Substitutions in a nanobody modelled against a muconolactone isomerase domain

The target was a muconolactone isomerase domain-containing protein from a Myxococcales bacterium, and the sequence used may represent a single domain. The site comprised a helical face, the neighbouring strands and adjoining loops. All structures and binding outcomes were computed, and none was checked by experiment.

Target sequence: MRFLVISRQKPGLNDTQKQGLYQAVTAFHTNPGAVKVEADYALADRSGSYSVVDVPDRATLDAKMAAFAPFVTTEVLEVMPAAQG

Starting nanobody (VHH) sequence: QVQLQESGGGLVQAGDSLRLSCAASGRTFSIKIMGWFRQAPGKEREFVAGIVLSLDLTHYADFVKGRFTISRDNVKNTVYLQMNSLKPEDTAVYYCAALALVRDYGYNKPFIYWGQGTQVTVSS

Structure prediction before any mutation:
Amino acid sequence: MRFLVISRQKPGLNDTQKQGLYQAVTAFHTNPGAVKVEADYALADRSGSYSVVDVPDRATLDAKMAAFAPFVTTEVLEVMPAAQG
Amino acid sequence: QVQLQESGGGLVQAGDSLRLSCAASGRTFSIKIMGWFRQAPGKEREFVAGIVLSLDLTHYADFVKGRFTISRDNVKNTVYLQMNSLKPEDTAVYYCAALALVRDYGYNKPFIYWGQGTQVTVSS
Repeated sequence: MRFLVISRQKPGLNDTQKQGLYQAVTAFHTNPGAVKVEADYALADRSGSYSVVDVPDRATLDAKMAAFAPFVTTEVLEVMPAAQG
Repeated sequence: QVQLQESGGGLVQAGDSLRLSCAASGRTFSIKIMGWFRQAPGKEREFVAGIVLSLDLTHYADFVKGRFTISRDNVKNTVYLQMNSLKPEDTAVYYCAALALVRDYGYNKPFIYWGQGTQVTVSS
């Protein structure tokens, strides 16, 4: 299953929360598990990201995204290649 | 793939400042996190500071908070470590590191690239 994941930092994060986000981002990139990152873009203002991921199921994505919930708001949209005939 | 080149090390006195630079070249678009590690003789390599490039999000080891600042060039894939109030205990080889996602059979997998290191020596 392929998803567009849109993430934005929550407003007003303190230094401790920013450290937690840093560690969540680092942990994900060092061990993405079954989450295959096909594309990853920073927003130009660096407030968040747009990622396209391929995963076995939604539950796998949700499990990996749980570490970010204290720090980011997330929108998840199932997507497919536009040229799909 | 990615090459990292540190610069800015040297011999200084306790209380002095130094600014280290790390220039990344090659497939720099794949880099997600850059950072600094250090290794003193007879000790293990230890984390100093890191930055998540997409978010400008920084993290520091407890022993360097308040004295060191990691930053990045707005246009180039270069990170800096501003080291203030240096102590003899900061004497080490400082390594730049970059975590990148490398494509392998349609999947992205993490890989860590290291520079050759730059010596920082702080005399009392």

Residues were numbered sequentially along each chain, without an antibody numbering scheme. Substitutions always refer to the binder. Each mutant was built from and compared with the baseline, meaning the best design up to that point.

1. With p.Leu101Trp, binding to the target was predicted to be better. In CDR3, Leu101 had only grazed target His29. The tryptophan lay against target Phe28, His29, Pro32 and Val37 and hydrogen-bonded to the His29 backbone. Its indole offers both a broad nonpolar face and an NH donor, which probably suited this patch between helix and strand. Binder His59 also gained a hydrogen bond to target Gln23, and binder Ile33 reached target His29. The mutant became the baseline.

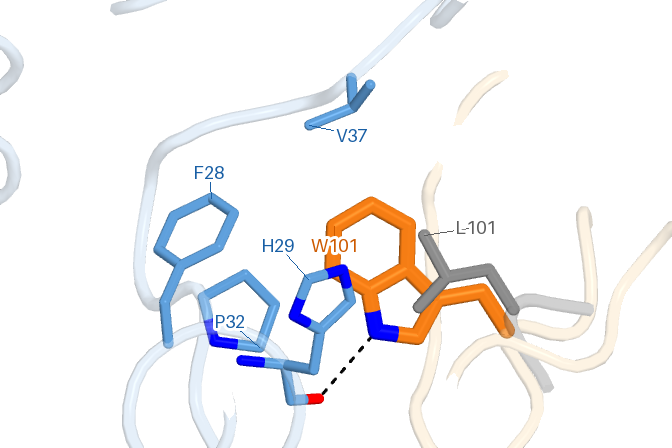
The p.Leu101Trp substitution beside target Phe28, His29, Pro32 and Val37, with the old side chain gray, the new one orange and target residues blue, as in all close-ups. The close-ups each come from a single predicted structure, whose polar contacts are dashed; the text follows the consensus of the predictions, so the two can differ.

2. Predicted affinity after p.Val52Ile was essentially unchanged. Both side chains at this CDR2 position rested against Tyr22 and Val25 of the target helix. Isoleucine retained the branched, nonpolar character of valine, and its extra carbon found no new partner. The baseline was kept.

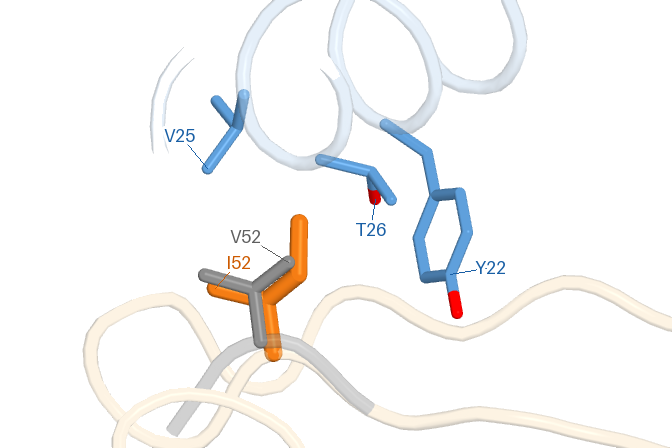
The p.Val52Ile substitution with target Tyr22, Val25 and Thr26.

3. The model indicated that p.Leu55Asn greatly weakened the interface. Leu55, in CDR2, had made only light contact with target Gln9, Leu21, Val25, Arg46 and Gly48. The mutant could not be placed reliably on the target, so its contacts were unknown. A polar amide may have been a poor substitute for leucine in these partly nonpolar surroundings. The substitution was discarded.

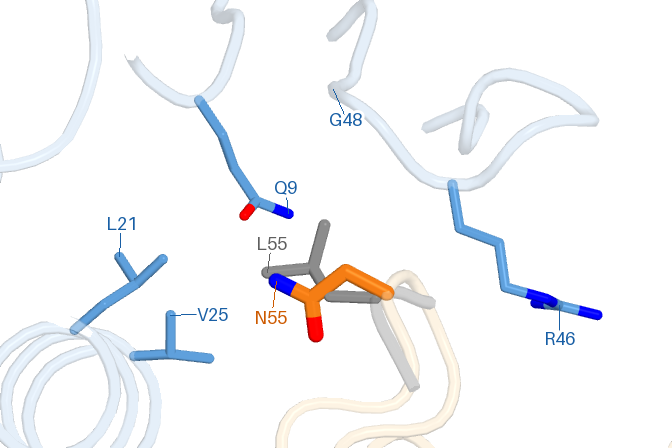
The p.Leu55Asn mutant laid onto the earlier design's pose, with target Gln9, Leu21, Val25, Arg46 and Gly48.

4. Swapping in p.Leu57Tyr was expected to give a weaker binder. Leu57, also in CDR2, had nestled against target Lys18, Leu21 and Tyr22. Tyrosine kept Lys18 and Leu21 and hydrogen-bonded to target Gln9, but lost Tyr22, while the salt bridge from binder Asp56 to target Arg46 disappeared. The longer, rigid ring probably fitted the helix less well, despite its new bond. Leucine was retained.

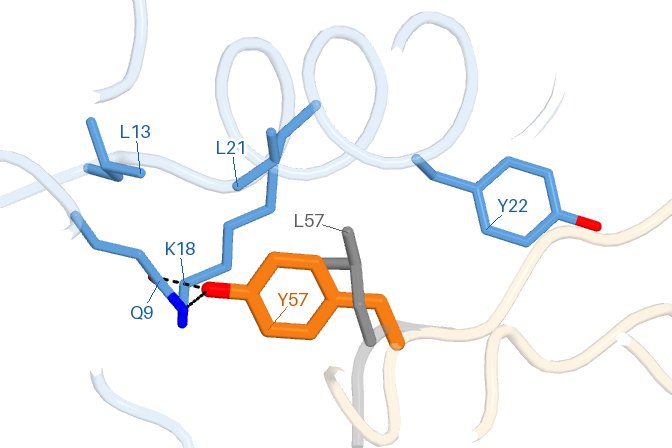
The p.Leu57Tyr substitution with target Gln9, Leu13, Lys18, Leu21 and Tyr22.

5. The p.Gly106Ser mutant was classed computationally as affinity-preserving. Neither glycine nor serine made lasting contact with the target from this CDR3 position, so the added hydroxyl had no evident partner there. The bond from binder His59 to target Gln23 was lost without apparent cost. The baseline stood.

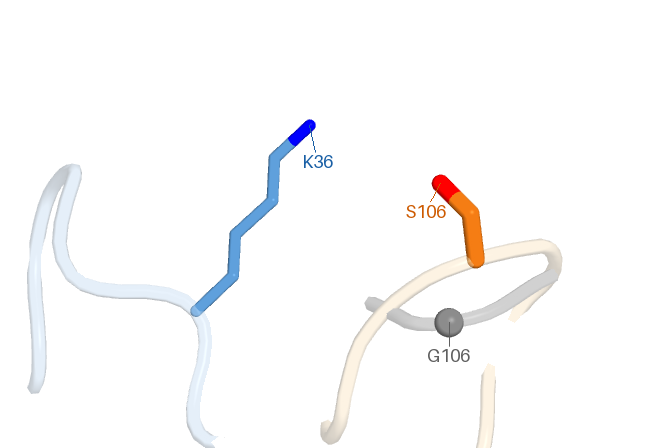
The p.Gly106Ser substitution with target Lys36.

6. With p.Gly106Ile, predicted binding was comparable to the baseline. Unlike glycine, isoleucine reached target Val37 and Glu38, though only marginally. Binder Trp101 gained contact with target Asp40, while binder Leu53 lost its backbone hydrogen bond to target Arg46. The position apparently had room for a side chain but little to offer one, and glycine was kept.

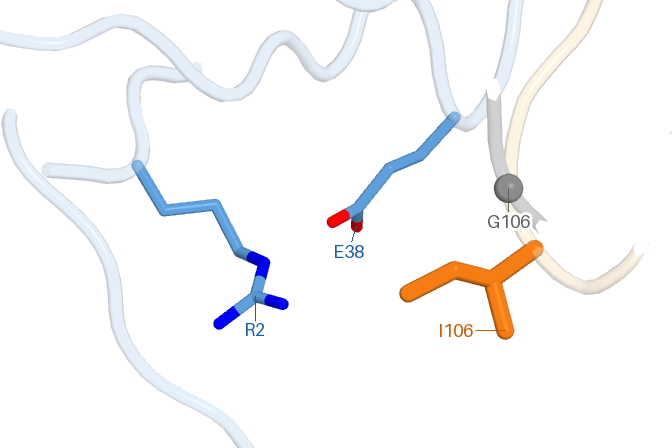
The p.Gly106Ile substitution with target Arg2 and Glu38.

7. Computed affinity after p.Tyr107Leu was about the same. The CDR3 tyrosine had leaned against target Lys36, whereas leucine had no persistent partner. An aromatic ring can shelter the aliphatic part of a lysine, but this contact seemed to contribute little. The substitution was not carried forward.

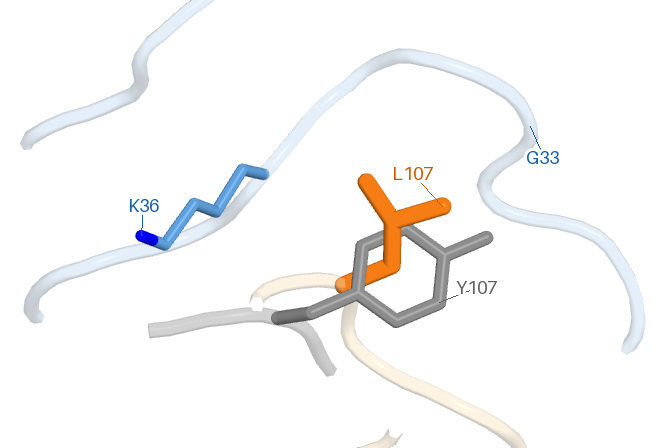
The p.Tyr107Leu substitution with target Gly33 and Lys36.

8. According to the model, p.Asn108Tyr strengthened the interface. Asn108, in CDR3, had hydrogen-bonded to the backbone of target Val37. Tyr108 made a main-chain to main-chain bond with that residue and also lay along target Val37, Glu38 and Ala39, while binder Trp101 gained contact with target Asp40. The benefit probably came from covering the strand with a flat ring while still satisfying its backbone. This mutant became the baseline.

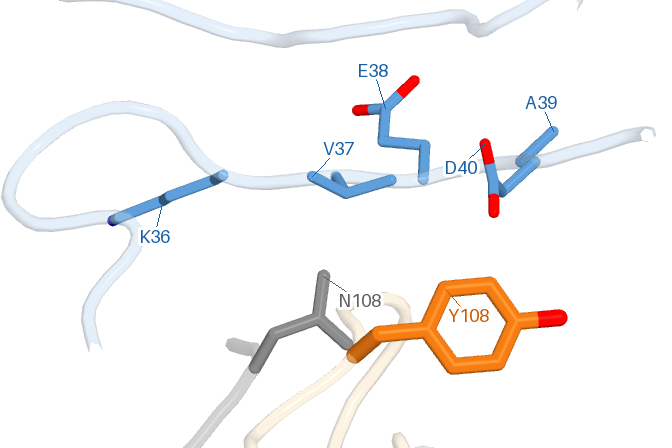
The p.Asn108Tyr substitution with target Lys36, Val37, Glu38, Ala39 and Asp40.

9. Introducing p.Val52Met + p.Leu55Val was predicted to leave a much weaker binder. Met52 preserved the contacts of valine with target Tyr22 and Val25. Val55, however, only brushed target Arg46 and no longer reached the other neighbours of leucine. The salt bridge from binder Asp56 to target Arg46 was also lost. Shortening residue 55 was a plausible cause, but neither substitution was tested alone, and both were discarded.

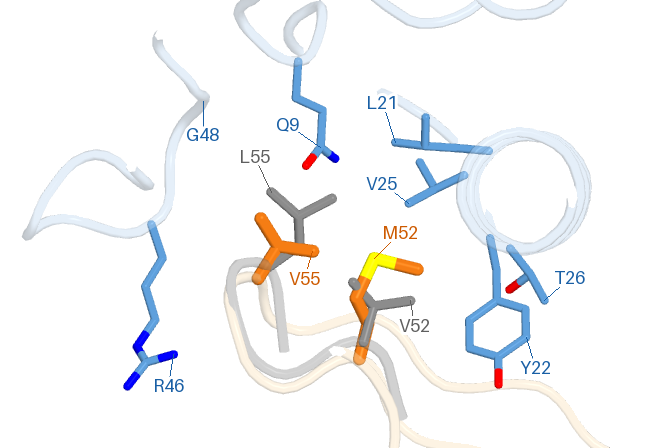
The p.Val52Met + p.Leu55Val substitutions with target Gln9, Leu21, Tyr22, Val25, Thr26, Arg46 and Gly48.

10. The p.Gly50Ser + p.Pro110Tyr mutant was predicted to be strongly affinity-lowering. In CDR2, serine hydrogen-bonded to target Tyr22, which glycine had only skimmed. In CDR3, tyrosine kept the contact of proline with target Thr30 but lost Pro32. Binder Leu99 also parted from target His29 and Thr30. Crowding at Tyr22 or loss of the proline's rigidity could have been responsible, and the two could not be separated. Neither substitution was kept.

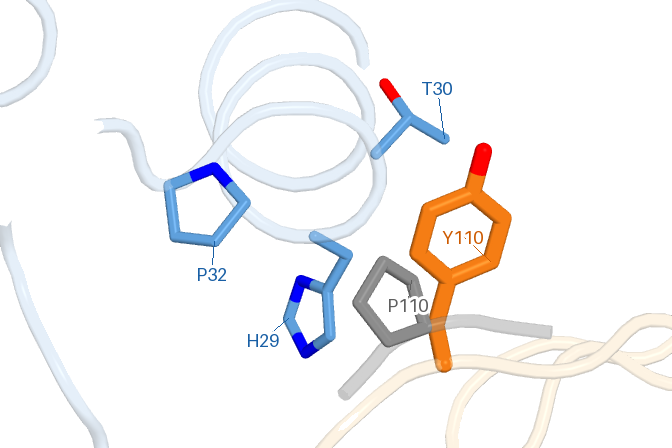
The p.Pro110Tyr substitution with target His29, Thr30 and Pro32.

11. With p.Leu55Arg, binding was predicted to be far poorer. The light contacts of leucine gave way to no stable contact at all, the binder shifted on the target, and the salt bridge from binder Asp56 to target Arg46 broke. A long cation was probably unwelcome near target Leu21, Val25 and Arg46. Together with the asparagine and valine mutants, this suggested that the size and nonpolar character of leucine mattered more than its modest contacts implied. Leu55 was retained.

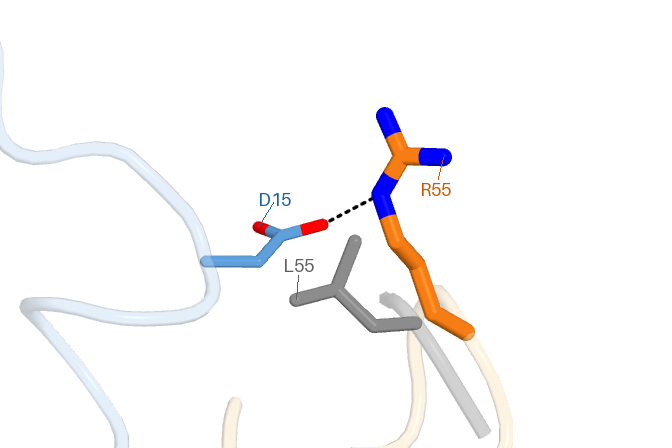
The p.Leu55Arg substitution, with the old binder laid onto the new pose and target Asp15 drawn.

12. Modelled affinity after p.Gly50Leu was sharply reduced. Leucine pressed against target Tyr22, where glycine had made only glancing contact, and binder Leu55 gained contact with target Leu21. No lost contact explained the result. One possibility was that glycine left space needed by the tyrosine ring or by the binder's own fold. The baseline was unchanged.

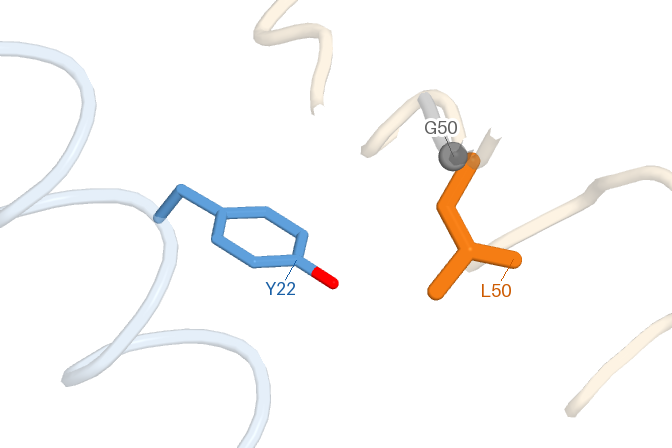
The p.Gly50Leu substitution with target Tyr22.

13. The model indicated that p.Trp101Gly severely weakened the interface. Glycine lost the contacts of the indole with target Phe28, His29, Val37 and Asp40, along with the hydrogen bond to the His29 backbone. Binder Leu99 also lost target Thr30, and binder Tyr108 lost target Ala39. The tryptophan thus appeared both to anchor CDR3 and to support its neighbours, and it was retained.

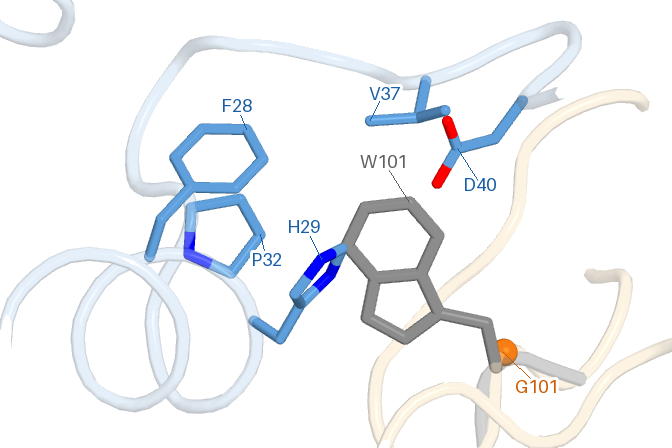
The p.Trp101Gly substitution with target Phe28, His29, Pro32, Val37 and Asp40.

14. Swapping in p.Ile33Asn + p.Tyr105Ser was expected to yield a stronger binder. In CDR1, Ile33 had rested against target Thr26 and His29, whereas asparagine hydrogen-bonded to both. An amide, able to donate and accept, is a natural match for these polar residues. Binder Trp101 also regained target Pro32. Position 105, in CDR3, had no sustained target contact before or after. The contacts pointed to Asn33, although a contribution from Ser105 could not be excluded. Both entered the baseline.

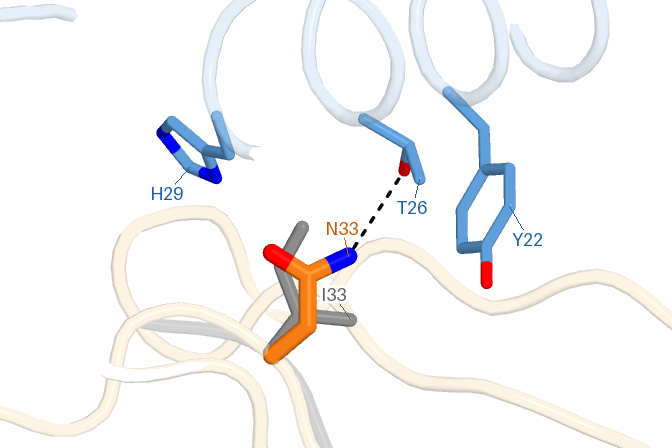
The p.Ile33Asn substitution with target Tyr22, Thr26 and His29.

15. The p.Leu53Asp mutant was classed by the model as affinity-preserving. In CDR2, a backbone hydrogen bond to target Arg46 was replaced by a salt bridge, and binder framework residue Arg72 no longer sat close to that like charge. However, binder Thr58 and His59 lost their hydrogen bonds to target Gln19. The gains and losses may have cancelled, and the substitution was not adopted.

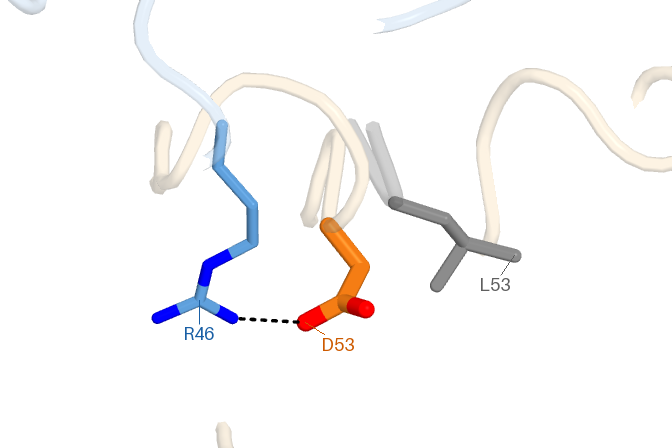
The p.Leu53Asp substitution with target Arg46.

16. With p.Gly50Tyr + p.Leu57Val, predicted binding was much poorer. Tyr50 made fuller contact with target Tyr22 than glycine had, while the shorter Val57 kept target Lys18 and Tyr22 but lost Leu21. Binder His59 lost its bond to target Gln23. The effects were not separable, but the result matched the other mutants that placed a side chain at position 50. Both substitutions were discarded.

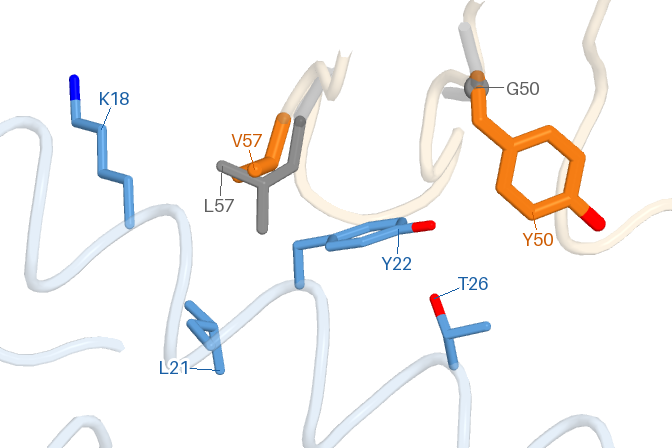
The p.Gly50Tyr + p.Leu57Val substitutions with target Lys18, Leu21, Tyr22 and Thr26.

17. Predicted affinity after p.Arg103Lys was effectively unchanged. Lysine kept the hydrogen bond from this CDR3 position to the backbone of target Glu38 and also lay against that residue. Either long, basic side chain seemed able to serve. Arginine stayed in the baseline.

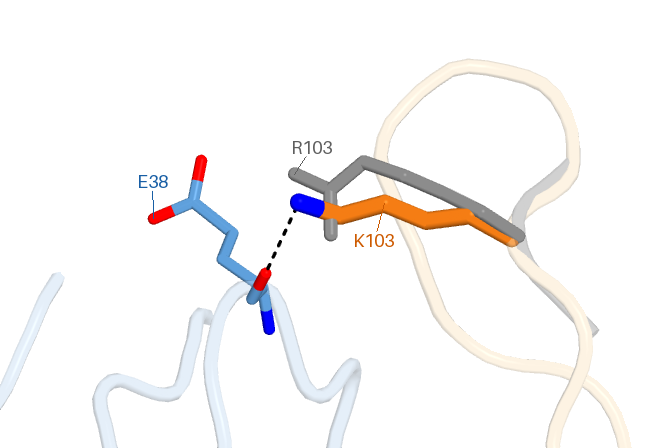
The p.Arg103Lys substitution with target Glu38.

18. According to the model, p.His59Ser + p.Leu99His weakened the interface. In CDR2, serine kept the hydrogen bond to target Gln19 and the contact with Tyr22, but lost the bond to Gln23. In CDR3, His99 kept target Thr30 but lost His29. Hydrogen bonds from binder Asn33 to target Thr26 and from binder Thr58 to target Gln19 also disappeared. The hold on the helix seemed looser, although neither substitution could be singled out. The baseline was kept.

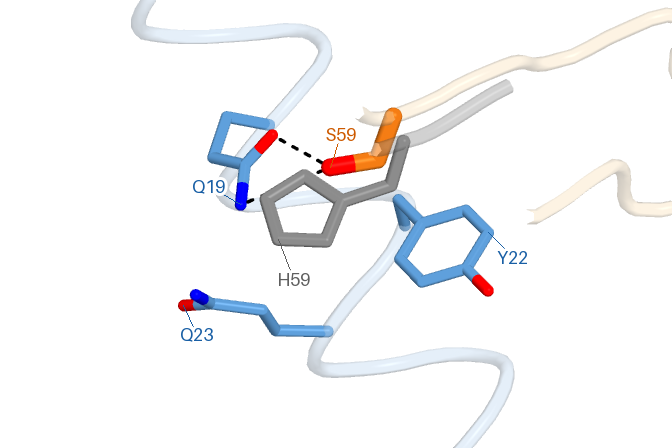
The p.His59Ser substitution with target Gln19, Tyr22 and Gln23.

19. Introducing p.Asn33Ala was predicted to leave a weaker binder. Alanine could not form the hydrogen bonds to target Thr26 and His29 and made no lasting contact in their place, while binder Trp101 lost target Pro32. This supported a role for the amide, without establishing how much of the earlier gain over isoleucine it explained. Asn33 was retained.

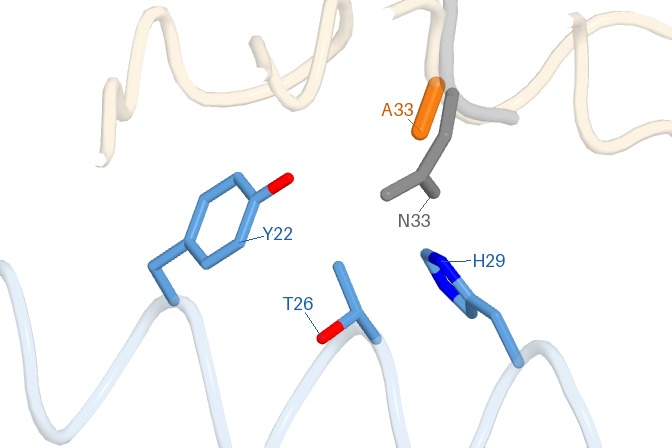
The p.Asn33Ala substitution with target Tyr22, Thr26 and His29.

The best design overall was mutant 14, which carried p.Ile33Asn + p.Leu101Trp + p.Tyr105Ser + p.Asn108Tyr. It was predicted to bind far better than the starting nanobody, and its interface was modelled with confidence.

Final sequence: QVQLQESGGGLVQAGDSLRLSCAASGRTFSIKNMGWFRQAPGKEREFVAGIVLSLDLTHYADFVKGRFTISRDNVKNTVYLQMNSLKPEDTAVYYCAALAWVRDSGYYKPFIYWGQGTQVTVSS

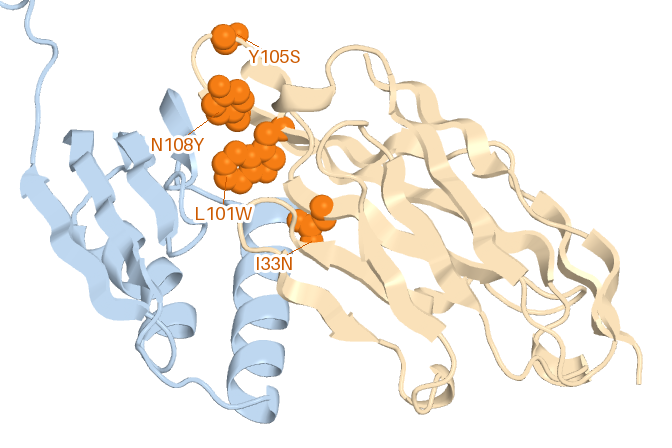
The whole final complex, with the target pale blue, the binder pale orange and side chains that differ from the start shown as orange spheres.

Overall, the predictions favored large aromatic side chains at two CDR3 positions: Trp101 against target Phe28, His29, Pro32, Val37 and Asp40, and Tyr108 along the target strand from Val37 to Ala39. Beside target Thr26 and His29, they favored a hydrogen-bonding asparagine at binder position 33. In CDR2, they favored leucines at 55 and 57 and valine or isoleucine at 52, facing the nonpolar patch around target Leu21, Tyr22 and Val25. Binder Lys32, which paired with target Asp40, was never varied. Binder His59, Leu99 and Pro110 also lined the helix and seemed worth preserving, although they were changed only in double mutants.

The predictions disfavored polar or charged residues at binder position 55, tyrosine at 57, and removal of the functional side chains at 33 and 101. Every mutant that replaced Gly50 was predicted to bind far worse, even though each added contact with target Tyr22. Binder positions 53, 103, 106 and 107 tolerated the substitutions tried, but offered no predicted gain.